Scientist: A lone tryptophan sits in a helix of our target, the transcription and mRNA export factor SUS1 from Mucorales. Target sequence: MSDAEKMQTSVSRLFVESGEKDRLLQLLRARLSDSGWTDSLDAYSRDVIKSKNLEDVSFEDLIKEIGDHGRSTVSETIKKDLLESIKKFLDEHLD

The 87-residue minibinder starts as: EDEEFERYYKLLLFLKYREEDKMLMEAFEELLEIVVSSGSSSKRRRRRRKLKKLIKKLEKEDDEDLRRARKLFKKIKRRSKRRRRRR

This is the structural model for those sequences.
């Protein structure tokens, strides 16, 4: 009853506590920056701020608009590389 | 000229880092769920629920920072709306 549940909990805890999450996050940030994603998102954010009356905009509206744009503009190569890295980690620690 | 952007820069930087973290954790959650999803659909649903609880626990630390960022945003908006002074 607890085989897979124990494994999920142990692997998730290991992902964070081993520093692998931090390592992959650092890698992801570098790849996004190298692809121009960071500069593109900064430019988009500037446009959003300039185009809106911020007195009438909620924090949640900003998060949604900027976040939705950021998620939609990530290159497929970066997504694939991230998934491969996670799969490698899981393969190493689930067997 | 981009004084408005500079005023909100720290909040926008926080939002950017938050999106990066969310991308990683969502990808991790998806793959972990796939790898451990063997057996019946009820077993899969239970594993999914536990994984969501763990992710939510990890996200709770970010929630406090988000709360602080939201307060700062409101403070910046009030100052921006009321002030007409040069610098």
């Amino acid at each position: 009853m607890s085989d897979a549940e124990k494994m999920q909990t142990s692997v998730s805890r290991l992902f964070v506590e081993s520093g692998e999450k931090d390592r992959l996050l650092q890698l992801l940030r570098a790849r996004l920056s190298d692809s121009g994603w960071t500069d593109s998102l900064d430019a988009y954010s500037r446009d959003v701020i300039k185009s809106k009356n911020l007195e009438d905009v909620s924090f949640e509206d900003l998060i949604k608009e900027i976040g939705d744009h950021g998620r939609s503009t990530v290159s497929e190569t970066i997504k694939k590389d991230l998934l491969e890295s996670i799969k490698k980690f899981l393969d190493e620690h689930l067997d | 000229e981009d004084e408005e952007f500079e005023r909100y820069y720290k909040l926008l930087l926080f939002l950017k880092y938050r999106e990066e973290d969310k991308m990683l954790m969502e990808a991790f959650e998806e793959l972990l769920e796939i790898v451990v999803s063997s057996g019946s659909s009820s077993k899969r649903r239970r594993r999914r629920r536990k994984l969501k609880k763990l992710i939510k626990k990890l996200e709770k630390e970010d929630d406090e920072d988000l709360r602080r960022a939201r307060k700062l945003f409101k403070k910046i908006k009030r100052r921006s709306k009321r002030r007409r002074r040069r610098r």

Colleague: All structures and binding effects here are computed, and none is measured. Each mutant is compared with the baseline, the best binder so far.

Scientist: The start has no reliable pose to read contacts from. Categorise K to F at position 16 with L to Q at 24, in its first helix.

Colleague: Predicted to be affinity-reducing. The mutant has no reliable pose either, so contacts cannot explain it.

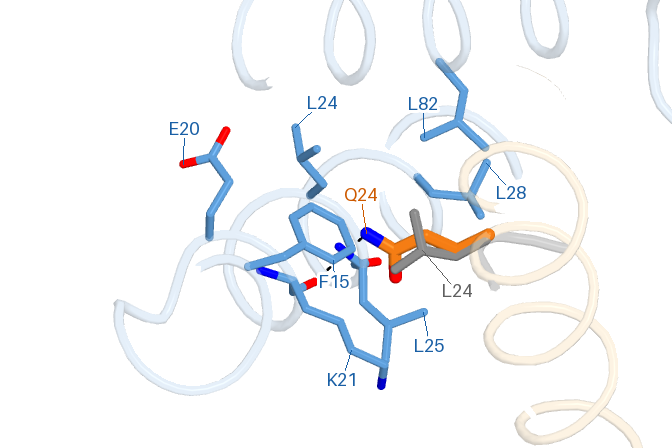
L to Q at binder position 24 near target F15, K21 and L25, with old side chains gray, new ones orange and target residues blue. Only one of the repeated predictions is pictured each time, with dashes for its possible hydrogen bonds; the text follows the consensus of the predictions, so the two can differ.

Scientist: Could E to T at position 20, also without known contacts, weaken the interaction?

Colleague: Unlikely; predicted binding stays similar. Placement remains uncertain, and we keep the start.

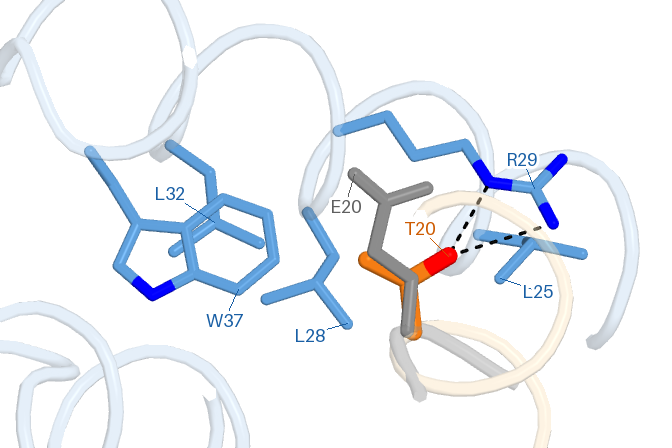
E to T at binder position 20, with target R29, L32 and W37.

Scientist: Would K to A at position 50 with K to R at 81, in the second helix, bind weaker or stronger?

Colleague: Much stronger, the prediction says, making this the baseline. A credible pose appears, with binder A50 against target Q8 and binder R81 lacking a stable partner. Removing a long, charged side chain may let the helix settle closer, though neither swap is tested alone.

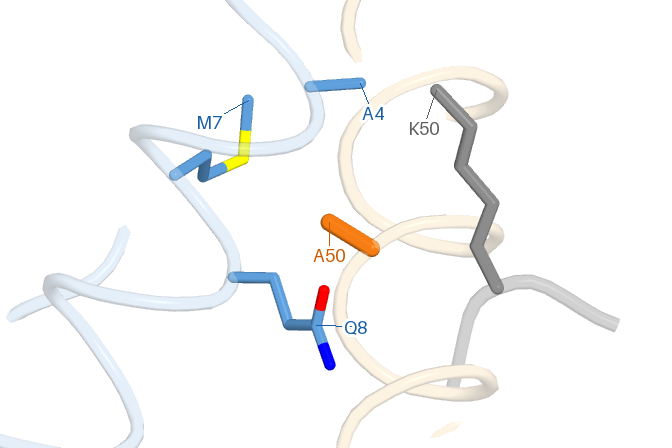
K to A at binder position 50, with target A4, M7 and Q8.

Scientist: Binder L54 rests on target S12, while binder R70 meets target F59 and pairs with E60. Does L to Q at position 54 with R to W at 70 compromise recognition?

Colleague: Yes, severely in the prediction. No dependable pose remains, perhaps because glutamine packs less well and tryptophan cannot form the salt bridge.

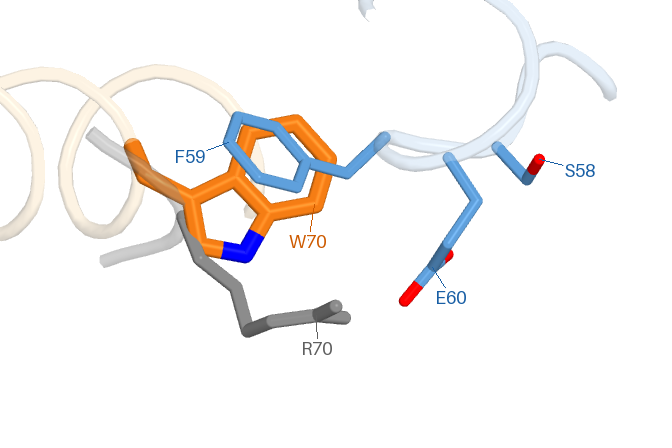
R to W at binder position 70, with target S58, F59 and E60.

Scientist: Briefly, what should E to D at position 4, Y to A at 17 and K to R at 77 do? The originals respectively graze target L54, lie against R29, and contact E55 while hydrogen-bonding to its backbone and V57's.

Colleague: They are expected to diminish binding greatly. The pose becomes uncertain. Alanine lacks the ring that covered target R29, and arginine may fit the backbone site poorly.

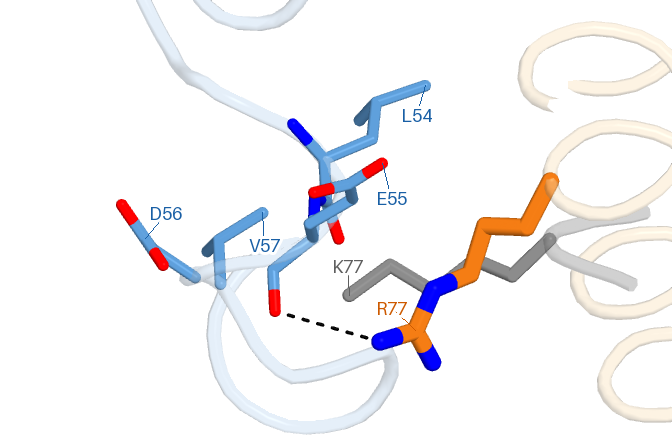
K to R at binder position 77, with the target loop from L54 to V57.

Scientist: Categorise Y to E at position 8 with L to S at 12. The tyrosine touches target I49 and L54, the leucine S45 and I49.

Colleague: Strongly affinity-reducing, as modelled. Placement is no longer reliable, probably because polar replacements cover the greasy target I49 poorly.

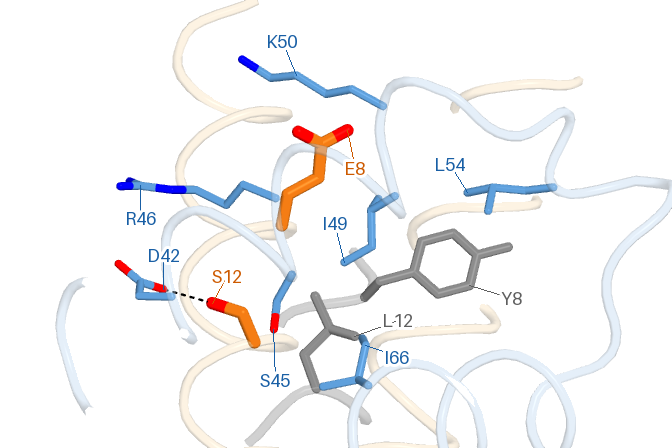
Y to E at binder position 8 and L to S at 12, with target S45, I49 and L54.

Scientist: Could Y to V at position 8, E to F at 19 and F to A at 73 weaken binding? Besides that tyrosine's contacts, the glutamate meets target W37 and G67 and pairs with R71, and the phenylalanine touches target S58, F59 and L62.

Colleague: Yes, predicted binding weakens sharply. The pose is doubtful; shrinking the aromatics and removing the charge could each contribute.

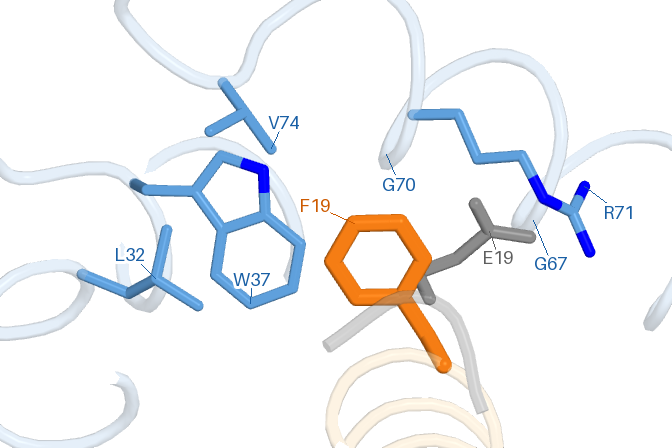
E to F at binder position 19, with target W37, G67 and R71.

Scientist: Would E to A at position 19 alone, from those same contacts, bind weaker or stronger?

Colleague: Weaker, by prediction. Alanine still touches target W37 but loses G67 and the R71 salt bridge, suggesting that glutamate's reach and charge help.

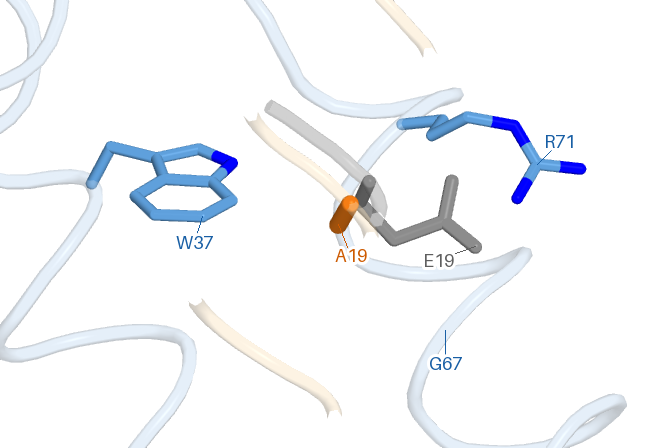
E to A at binder position 19, with target W37, G67 and R71.

Scientist: Binder K53 only brushes target Q8. Does K to E at position 53 compromise recognition?

Colleague: No, predicted recognition improves, and this becomes the baseline. The glutamate has no lasting target contact, so the interface offers no explanation. It may ease repulsion within a very positive helix.

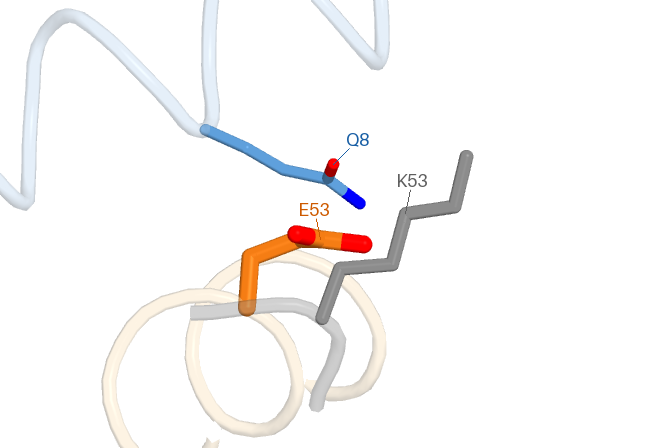
K to E at binder position 53, with target Q8.

Scientist: What is expected from R to N at position 47, F to W at 73 and K to M at 77? The arginine pairs with target D91 and D95 and touches L94. The phenylalanine retains its contacts, and the lysine, against target E55, now bonds to the L54 and V57 backbone.

Colleague: A steep expected fall in binding. No trustworthy pose emerges. Asparagine lacks the charge, tryptophan may crowd its site, and methionine's side chain cannot donate hydrogen bonds.

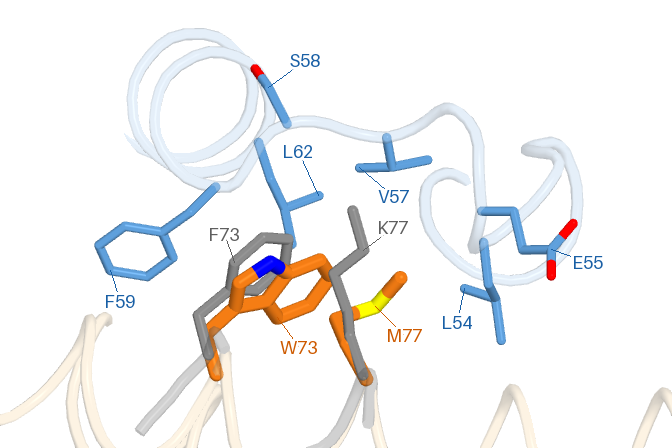
F to W at binder position 73 and K to M at 77, with target L54, V57, F59 and L62.

Scientist: Categorise A to Q at position 27, L to G at 66 and R to A at 70. The alanine touches target L82; the others meet target F59, with the arginine also bridging to E60.

Colleague: Predicted to be heavily affinity-reducing. The model cannot place it confidently. Stripping cover from target F59 is a plausible cause, and glycine may also loosen the helix.

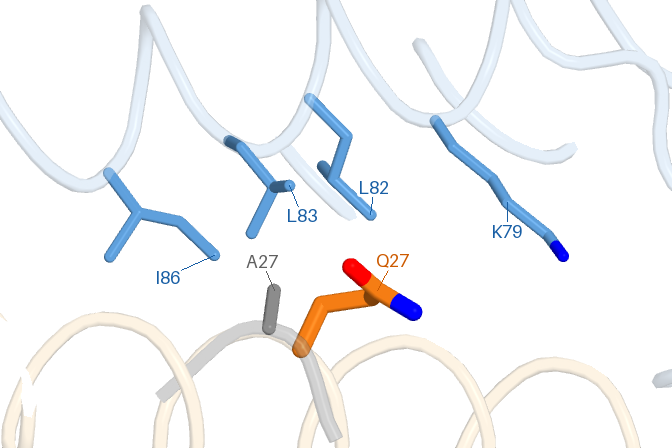
A to Q at binder position 27, with target L82, L83 and I86.

Scientist: Could F to H at position 5, E to R at 19 and R to M at 81 weaken the interaction? In this baseline they respectively contact target R46, lie against W37 and G67, and form a salt bridge with E55.

Colleague: Yes, markedly, according to the prediction. The pose is unresolved. Arginine at binder position 19 might repel target R71, though the other swaps could matter too.

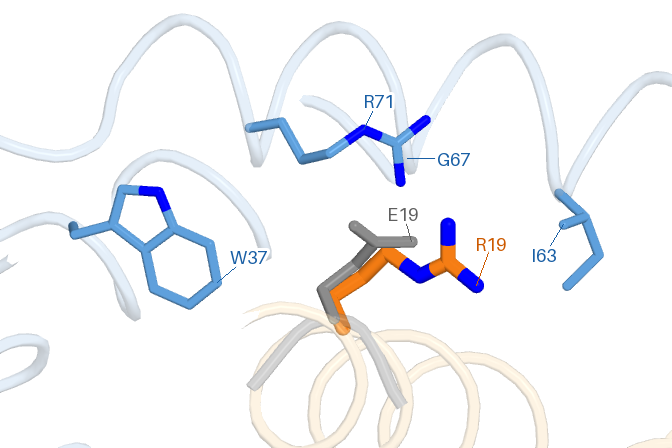
E to R at binder position 19, with target W37, G67 and R71.

Scientist: Binder K16 lies along target W37, T38 and L41 and pairs with D42. Would K to I at position 16, with A to Q at 27 against target L82, bind weaker or stronger?

Colleague: Far weaker, as computed. Its position on the target is unclear. Isoleucine cannot supply the salt bridge, and glutamine may be too large for the alanine's place.

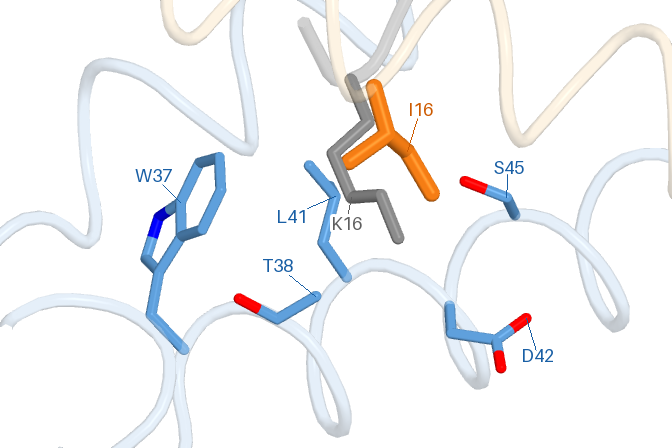
K to I at binder position 16, with target W37, T38, L41 and D42.

Scientist: Does R to I at position 47 with S to L at 80 compromise recognition? The arginine engages target D91, L94 and D95; the serine has no consistent partner.

Colleague: Yes, modelled recognition suffers. Isoleucine keeps target L94 and leucine gains target L54, but the arginine's salt bridges vanish. Binder K16 also loses target D42, and binder A50 loses target L94. The added packing apparently cannot compensate.

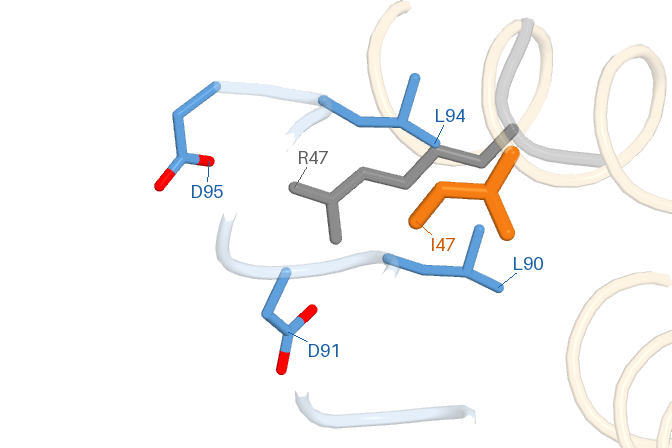
R to I at binder position 47, with target D91, L94 and D95.

Scientist: Binder M23 nestles among target L28, L32, W37 and V74. What should M to F at position 23 do?

Colleague: It is expected to diminish binding drastically. There is no convincing pose, suggesting that a rigid, bulky ring fits this hydrophobic pocket badly.

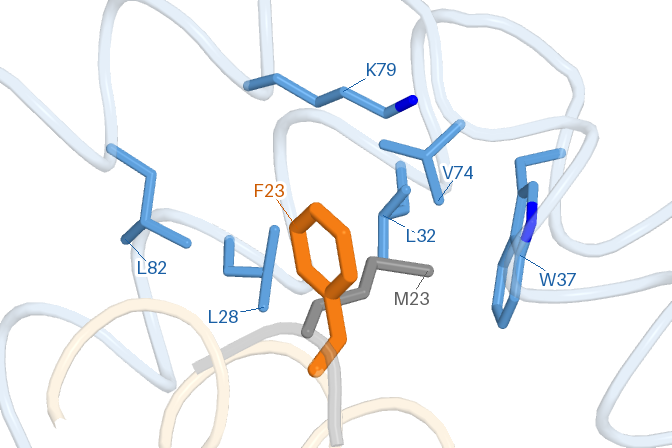
M to F at binder position 23, with target L28, L32, W37 and V74.

Scientist: Categorise M to I at position 23, E to D at 61 and R to E at 79. The methionine occupies that pocket, the glutamate pairs with target K21, and the arginine has no regular partner.

Colleague: Affinity-enhancing in the prediction, so we adopt it. Isoleucine keeps the pocket contacts, aspartate keeps the salt bridge, and binder E79 stays unpaired. Binder A50 and L54 gain target V11, and binder K57 gains target S12. Meanwhile, binder E20 loses target L32, and binder L24 loses target F15 and K21. The binder may sit slightly differently, but no single swap can take the credit.

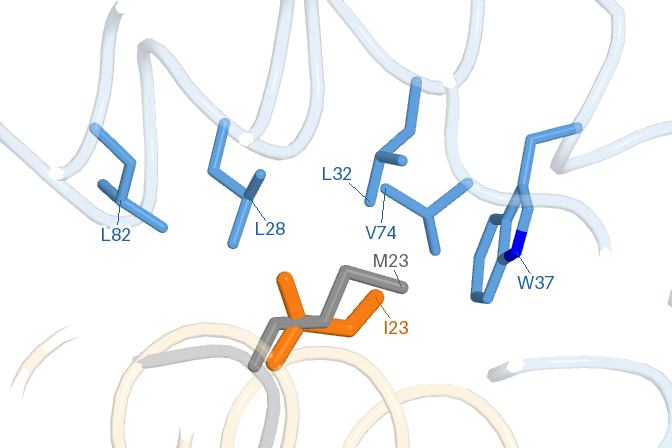
M to I at binder position 23, with target L28, L32, W37 and V74.

Scientist: Which design is best overall?

Colleague: That one, predicted to be far better than the start, with a confident interface. It carries A50, E53, R81, I23, D61 and E79: EDEEFERYYKLLLFLKYREEDKILMEAFEELLEIVVSSGSSSKRRRRRRALKELIKKLEKDDDEDLRRARKLFKKIKRESRRRRRRR

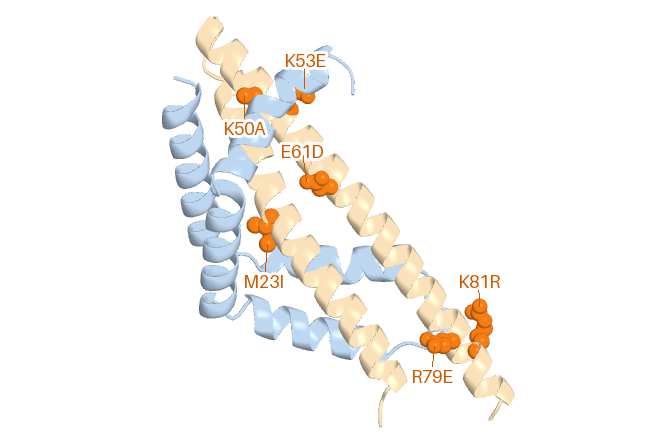
The final complex, with the target pale blue, the binder pale orange and side chains that differ from the start as orange spheres.

Scientist: What does this target want from a binder?

Colleague: The predictions favor hydrophobic packing edged with matching charges. Around target W37, that means isoleucine or methionine at binder position 23, K16 pairing with target D42, and E19 with target R71. Binder Y8 and L12 cover target I49, while binder A27 offers a small side chain to target L82.

On the second helix, they favor alanine at 50, leucine at 54 and an acid at 53. Binder L66, R70 and F73 surround target F59, and binder K77 bonds to the neighboring loop's backbone. Binder R47, D61 and R70 complement target D91, K21 and E60 respectively.

They discourage phenylalanine at binder position 23 and removing the acid at 19. Making the packing residues polar or sacrificing salt bridges also looks unfavorable, although that evidence comes mostly from combined swaps.